Student: The target is phosphoribosyl-AMP cyclohydrolase.

Target sequence: MTNQLMPNFNQRLQNGLVPAIVTDFTTGAVLMLAYMNAESFQRTCATKETWFWSRERNELWHKGATSGHTQHVETMMLDCDADTLLIQVTPNGPACHTGATSCFFNPVSTKEAQAE

Starting minibinder sequence: MNRAEAIQMARAVAKVLGFSPAEAQRQAEEFVREHMSEGQVFKTEEEEQRLMRRYVPLAEERAREMRRRMGGSSQ

Tutor: Every structure and outcome here is computed, with no experimental confirmation.

Student: What does E30→Q/E46→A/Q49→H/R53→M do, in the binder's second and third helices?

Tutor: It is predicted to be neutral, so the starting sequence remains the working design. Binder positions 30 and 46 have no stable target contact before or after. H49 reaches target F105, while position 53 trades target F104 for L33 and F105. These added contacts bring no net gain.

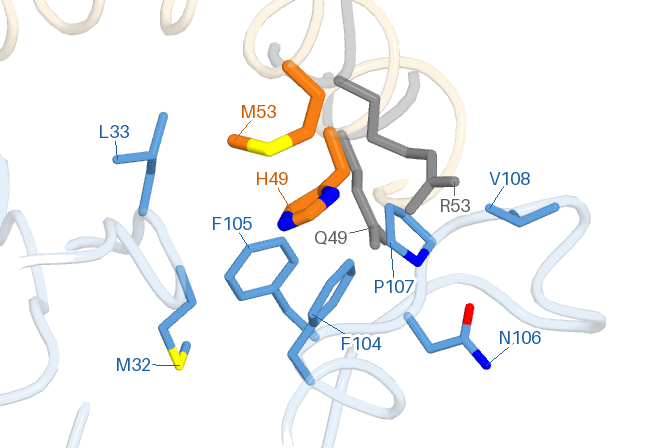
Binder swaps R53→M/Q49→H near target L33, F104 and F105, with old side chains gray, new ones orange and target residues blue. Throughout, dashed lines are the polar contacts of just the one model drawn; the text counts only contacts that most of the models share.

Student: What about M9→F, in helix 1?

Tutor: That candidate ranks worse, and M9 stays. The methionine lies against target P19, L33 and Y35. Phenylalanine keeps those neighbors and adds target I21 and A34, while binder Q49 gains a hydrogen bond to the target backbone. Touching more residues need not mean fitting better: a flexible chain may follow this surface more comfortably than a rigid ring.

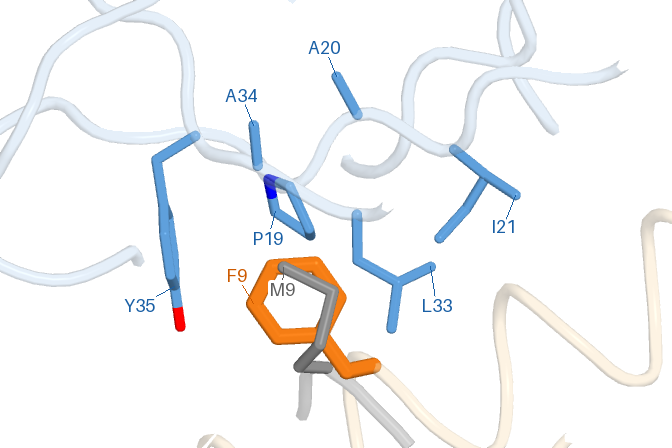
Binder swap M9→F among target P19, I21, L33, A34 and Y35.

Student: And E46→A/R53→M as a pair?

Tutor: The ranking is about the same, and neither swap is kept. Binder position 46 still has no lasting partner, position 53 lets go of target F104, and binder Q8 loses target P19. Those contacts appear dispensable here.

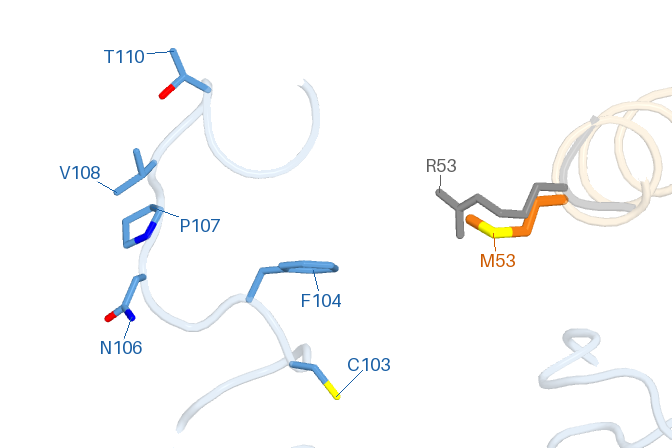
Binder swap R53→M near target C103 and F104.

Student: How does Q49→N/M52→W fare, in helix 3?

Tutor: It is predicted to bind more tightly and becomes the working design. Binder position 49 makes no steady contact with either side chain. W52 rests on target L33, as methionine did, and its broad ring may cover that hydrophobic patch more fully. This candidate alone cannot divide the credit between the swaps.

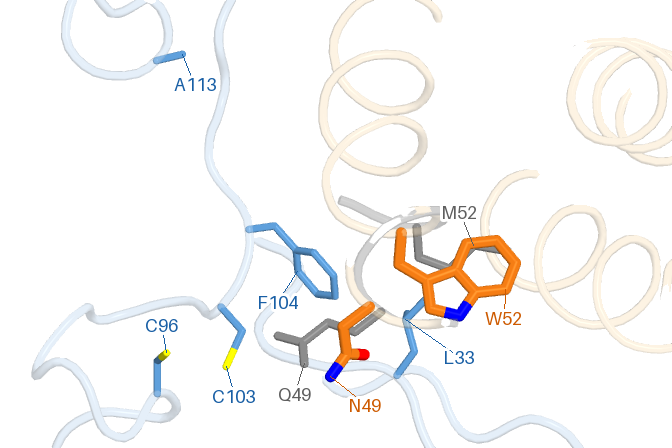
Binder swaps Q49→N/M52→W with target L33, C103 and F104.

Student: What happens with K15→T/E45→Y, in helices 1 and 3?

Tutor: Predicted binding is essentially unchanged, so the working design stands. Threonine gives up binder K15's salt bridges to target D79 and D83. Tyrosine removes a negative charge beside target E56, packs against target R55 and E56, and hydrogen-bonds to the R55 backbone. A loss at one site might offset a gain at the other, or both might matter little.

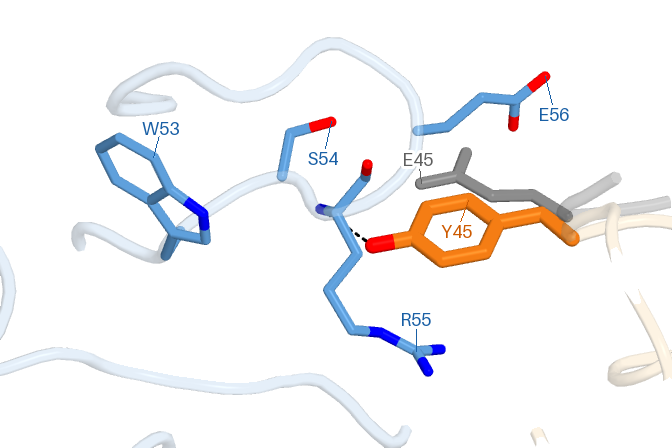
Binder swap E45→Y beside target S54, R55 and E56.

Student: And Q8→V alone, in helix 1?

Tutor: This swap is predicted to be beneficial and is carried forward. Glutamine touched target L13 and P19, whereas valine sits against target R12 and L13. A compact hydrophobic group plausibly suits the leucine and the arginine's carbon stem. Elsewhere, target R55 switches its salt bridge from binder E48 to E5, and binder T44 meets target E56, so the benefit may extend beyond the site itself.

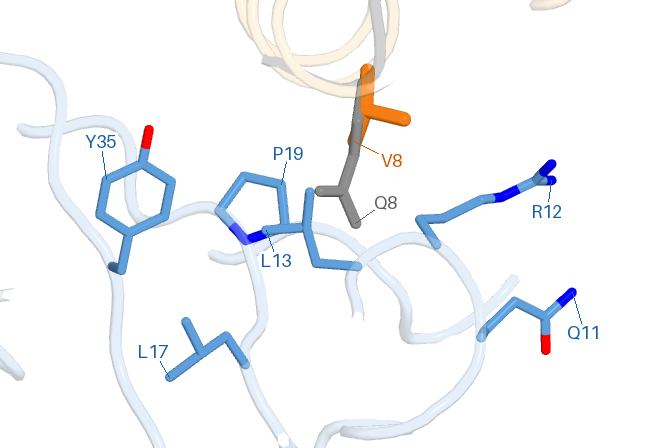
Binder swap Q8→V with target R12, L13 and P19.

Student: What comes of V8→A/K15→Q?

Tutor: By the model, that candidate is far less likely to bind, and it is dropped. Alanine no longer reaches target R12 and L13. Glutamine loses the salt bridges to target D79 and D83 and a hydrogen bond to target T84. Helix 1 thus sheds both packing and charge pairing. Since an earlier candidate lost K15 without a net penalty, the lysine cannot simply take all the blame.

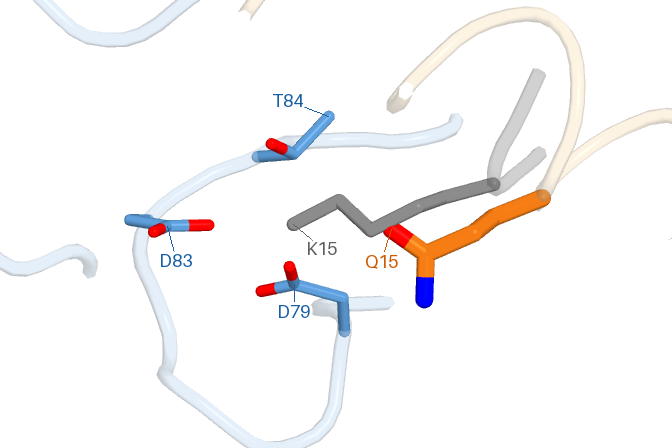
Binder swap K15→Q near target D79, D83 and T84.

Student: How about V8→M/R11→H/E48→K/E61→D, across helices 1 and 3?

Tutor: It ranks far worse, so none is kept. Binder M8 still touches target R12 and L13, and position 61 has no regular partner either way. H11 removes a like-charge pairing with target R12 but also the salt bridge to target D83, and K48 loses the hydrogen bond to target Y35. Those polar losses could contribute, though no swap is isolated.

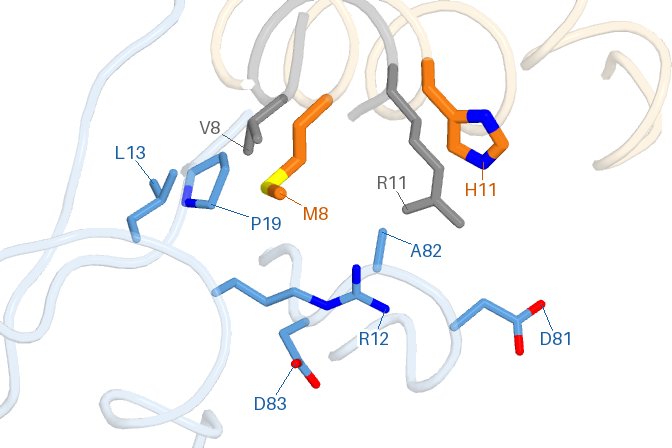
Binder swaps V8→M/R11→H near target R12, L13 and D83.

Student: What does R53→M do by itself?

Tutor: Its predicted effect is neutral, and R53 remains. Either side chain leans on target F104, which suggests that this contact needs only a stretch of nonpolar atoms and owes little to arginine's charge.

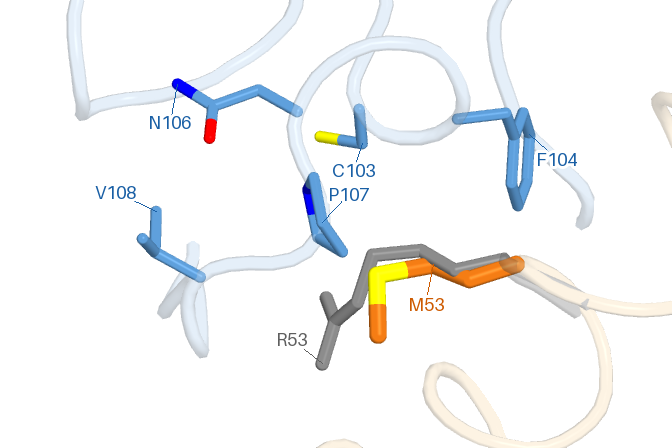
Binder swap R53→M with target C103, F104 and P107.

Student: And E5→D/K15→Y/V16→M/V56→Y?

Tutor: Binding is predicted to be far weaker, and the candidate is set aside. In the working design, binder E5 pairs with target R55, and K15 with target D79 and D83. V16 fits against target I21 and L86, and V56 against target V30 and F104. The variant cannot be placed reliably, so its contacts are unknown. Lost charge pairing and crowding at the valine sites are both possible causes.

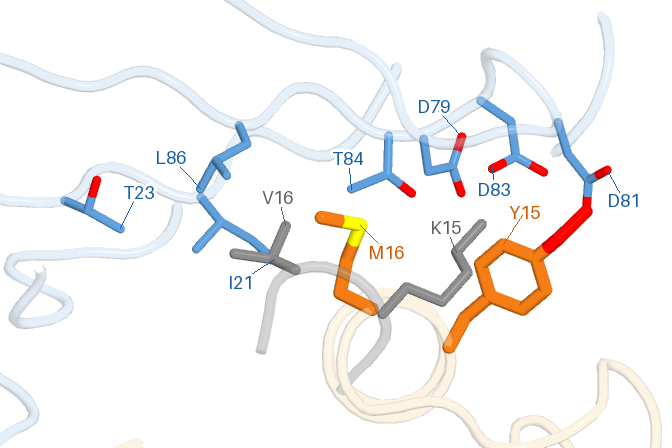
Binder swaps K15→Y/V16→M with target I21, D79, D83 and L86.

Student: What about V13→I, in helix 1?

Tutor: It is predicted to be deleterious, so V13 stays. Valine touches target I21 and L33, but isoleucine retains only L33. Binder V8 also comes away from target R12 and L13, and binder E5 loses its bridge to target R55. One extra carbon may be enough to shift how the helix sits.

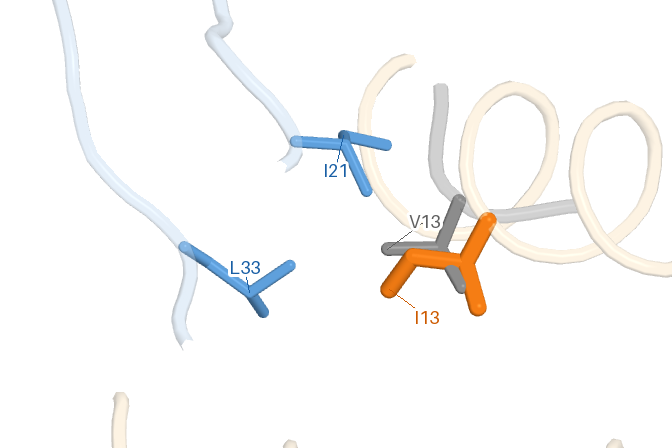
Binder swap V13→I beside target I21 and L33.

Student: How does R53→W compare with the working design?

Tutor: The two rank about equally, and the swap is not adopted. Tryptophan contacts target F104 just as arginine does. Offering that phenylalanine an aromatic partner apparently adds little.

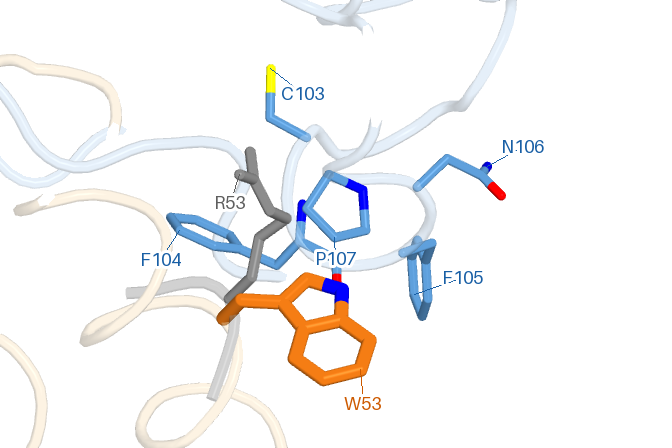
Binder swap R53→W near target F104 and F105.

Student: What follows from V13→E/L17→I/R53→Q/R62→E?

Tutor: The model makes binding far less likely, and the working design is unchanged. Binder V13 had packed against target I21 and L33, L17 grazed target V30, R53 touched target F104, and R62 had no steady partner. The variant has no dependable bound arrangement. Burying a charged glutamate against hydrophobic residues is a reasonable suspect, but the other swaps may contribute.

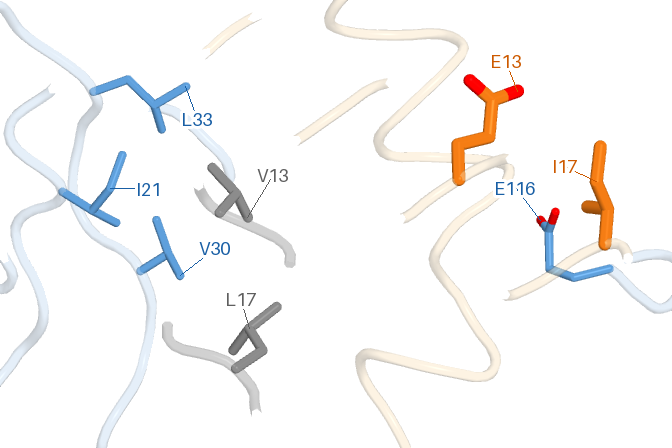
Binder swaps V13→E/L17→I, overlaid on the earlier design's pose, with target I21, V30 and L33.

Student: And V16→Y/R53→M?

Tutor: That pair ranks worse and is discarded. Tyrosine keeps target L86 but leaves I21 for T23 and V30, adding a hydrogen bond to the target G28 backbone. M53 only brushes target C103 and F104. Meanwhile binder A12 loses target I21, and binder E48 and E60 lose their hydrogen bonds. Because R53→M alone is neutral, the likelier cause is a ring too bulky for position 16.

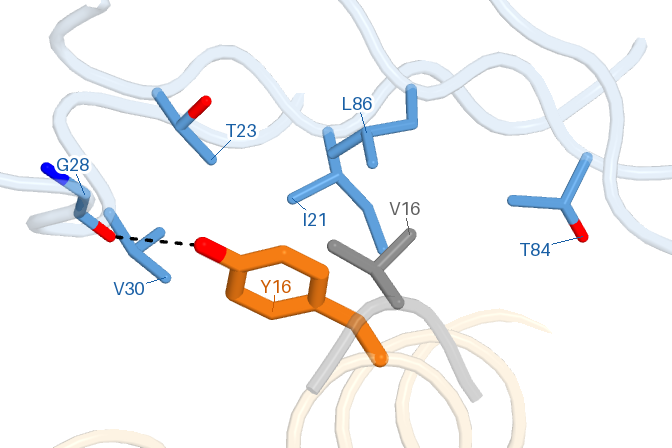
Binder swap V16→Y among target I21, T23, G28, V30 and L86.

Student: What is the result of V8→W/R11→Y/P57→L/R62→Q?

Tutor: It is predicted to bind much more weakly, and nothing carries over. Binder W8 touches target R12, L13 and D83, but the salt bridges from binder positions 11 and 15 to D83 disappear. Binder A12 also loses target P19 and I21. In helix 3, L57 and Q62 make no lasting contact. The large rings may prop helix 1 away from the target, although the combined swaps leave that uncertain.

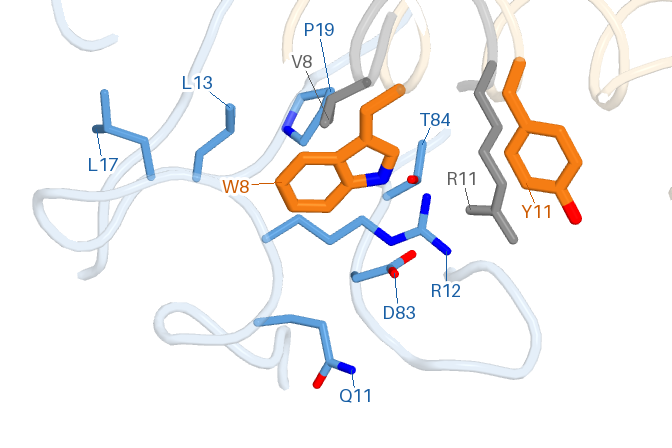
Binder swaps V8→W/R11→Y near target R12, L13, P19 and D83.

Student: What does W52→F do, in helix 3?

Tutor: It ranks worse, so W52 is retained. Both rings touch target L33 and F104 in this comparison, so the local partners do not explain the difference. Elsewhere, binder V13 loses target I21 and binder T44 loses target E56. The larger ring may help seat the binder as a whole.

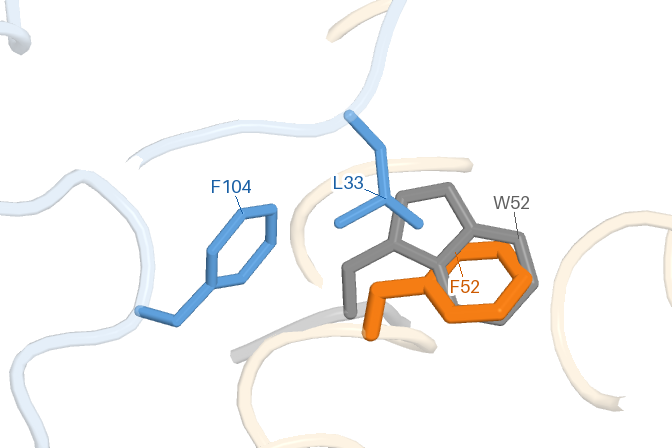
Binder swap W52→F beside target L33 and F104.

Student: How about P21→K/E45→D/R53→M/S74→P?

Tutor: This candidate is more likely to bind, by the model, and all four swaps enter the working design. In helix 2, binder K21 forms a salt bridge to target D81 where proline had no partner. D45 keeps a backbone hydrogen bond to target E56 and packs against it, though their like charges remain close. Neither M53 nor P74, in the tail, holds a target contact. The new bridge is an appealing explanation, but it is not tested alone.

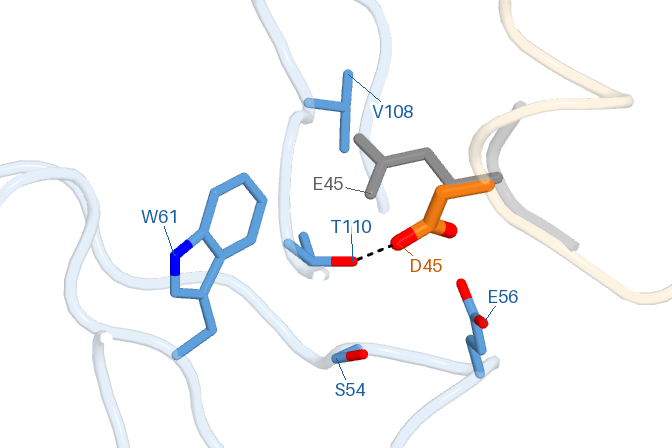
Binder swap E45→D near target S54, E56 and W61.

Student: And E47→A/N49→Q, in helix 3?

Tutor: The pair is predicted to be deleterious and is left out. Binder position 47 has no stable contact either way. N49 only skims target F104, while glutamine hydrogen-bonds to the target C103 backbone. However, binder V13, T44 and E48 lose their respective contacts with target I21, E56 and Y35. The new bond may come at the expense of the wider fit.

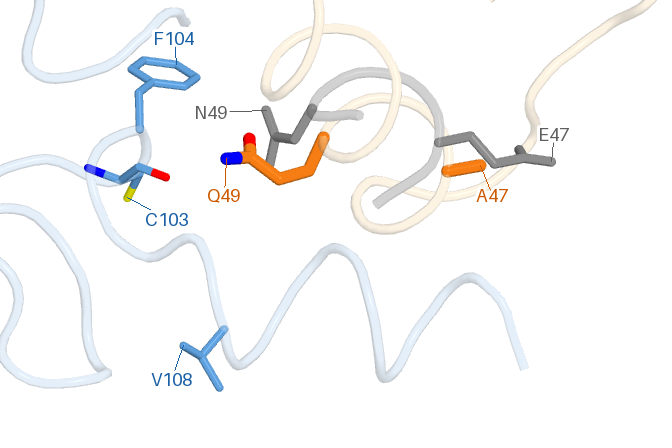
Binder swaps E47→A/N49→Q with target C103, F104 and V108.

Student: Which design is best overall?

Tutor: The one carrying Q8→V/P21→K/E45→D/Q49→N/M52→W/R53→M/S74→P. It ranks far better than the start, and its interface is predicted with confidence.

Final sequence: MNRAEAIVMARAVAKVLGFSKAEAQRQAEEFVREHMSEGQVFKTDEEENRLWMRYVPLAEERAREMRRRMGGSPQ

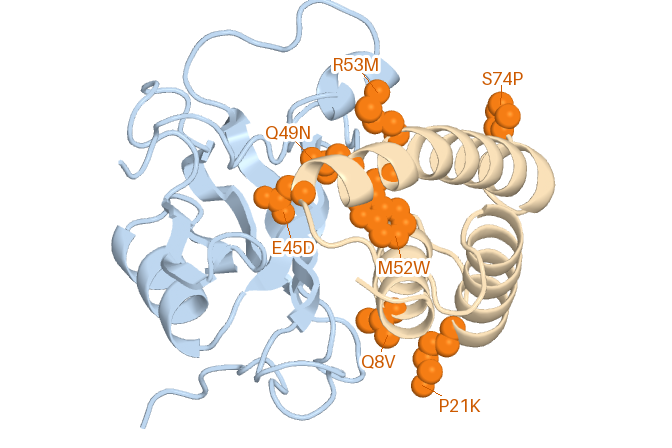
The whole final complex, with the target pale blue, the binder pale orange and side chains that differ from the start as orange spheres.

Student: So what does this target want from a binder?

Tutor: The predictions favor a closely fitting hydrophobic face on helix 1. That means compact V8 against target R12 and L13, flexible M9 against target P19, L33 and Y35, and small A12, V13 and V16 around target I21. On helix 3, they favor tryptophan over phenylalanine at position 52, covering target L33, with V56 resting on target V30.

Around that core, the favored design sets positive R11, K15 and K21 against the target's acidic loop of D79, D81 and D83. Binder E5 pairs with target R55, while E48 and E60 hydrogen-bond to target Y35 and the V30 backbone. Most of these polar contacts are not tested singly, so their individual worth is less certain. Binder position 53 accepts arginine, methionine or tryptophan.

The predictions argue against extra bulk at binder positions 9 and 13, probably also at 16, and more tentatively against a charge at 13 or stripping packing and salt bridges from helix 1 together. They do not reliably reward added contacts, especially when existing ones are lost elsewhere.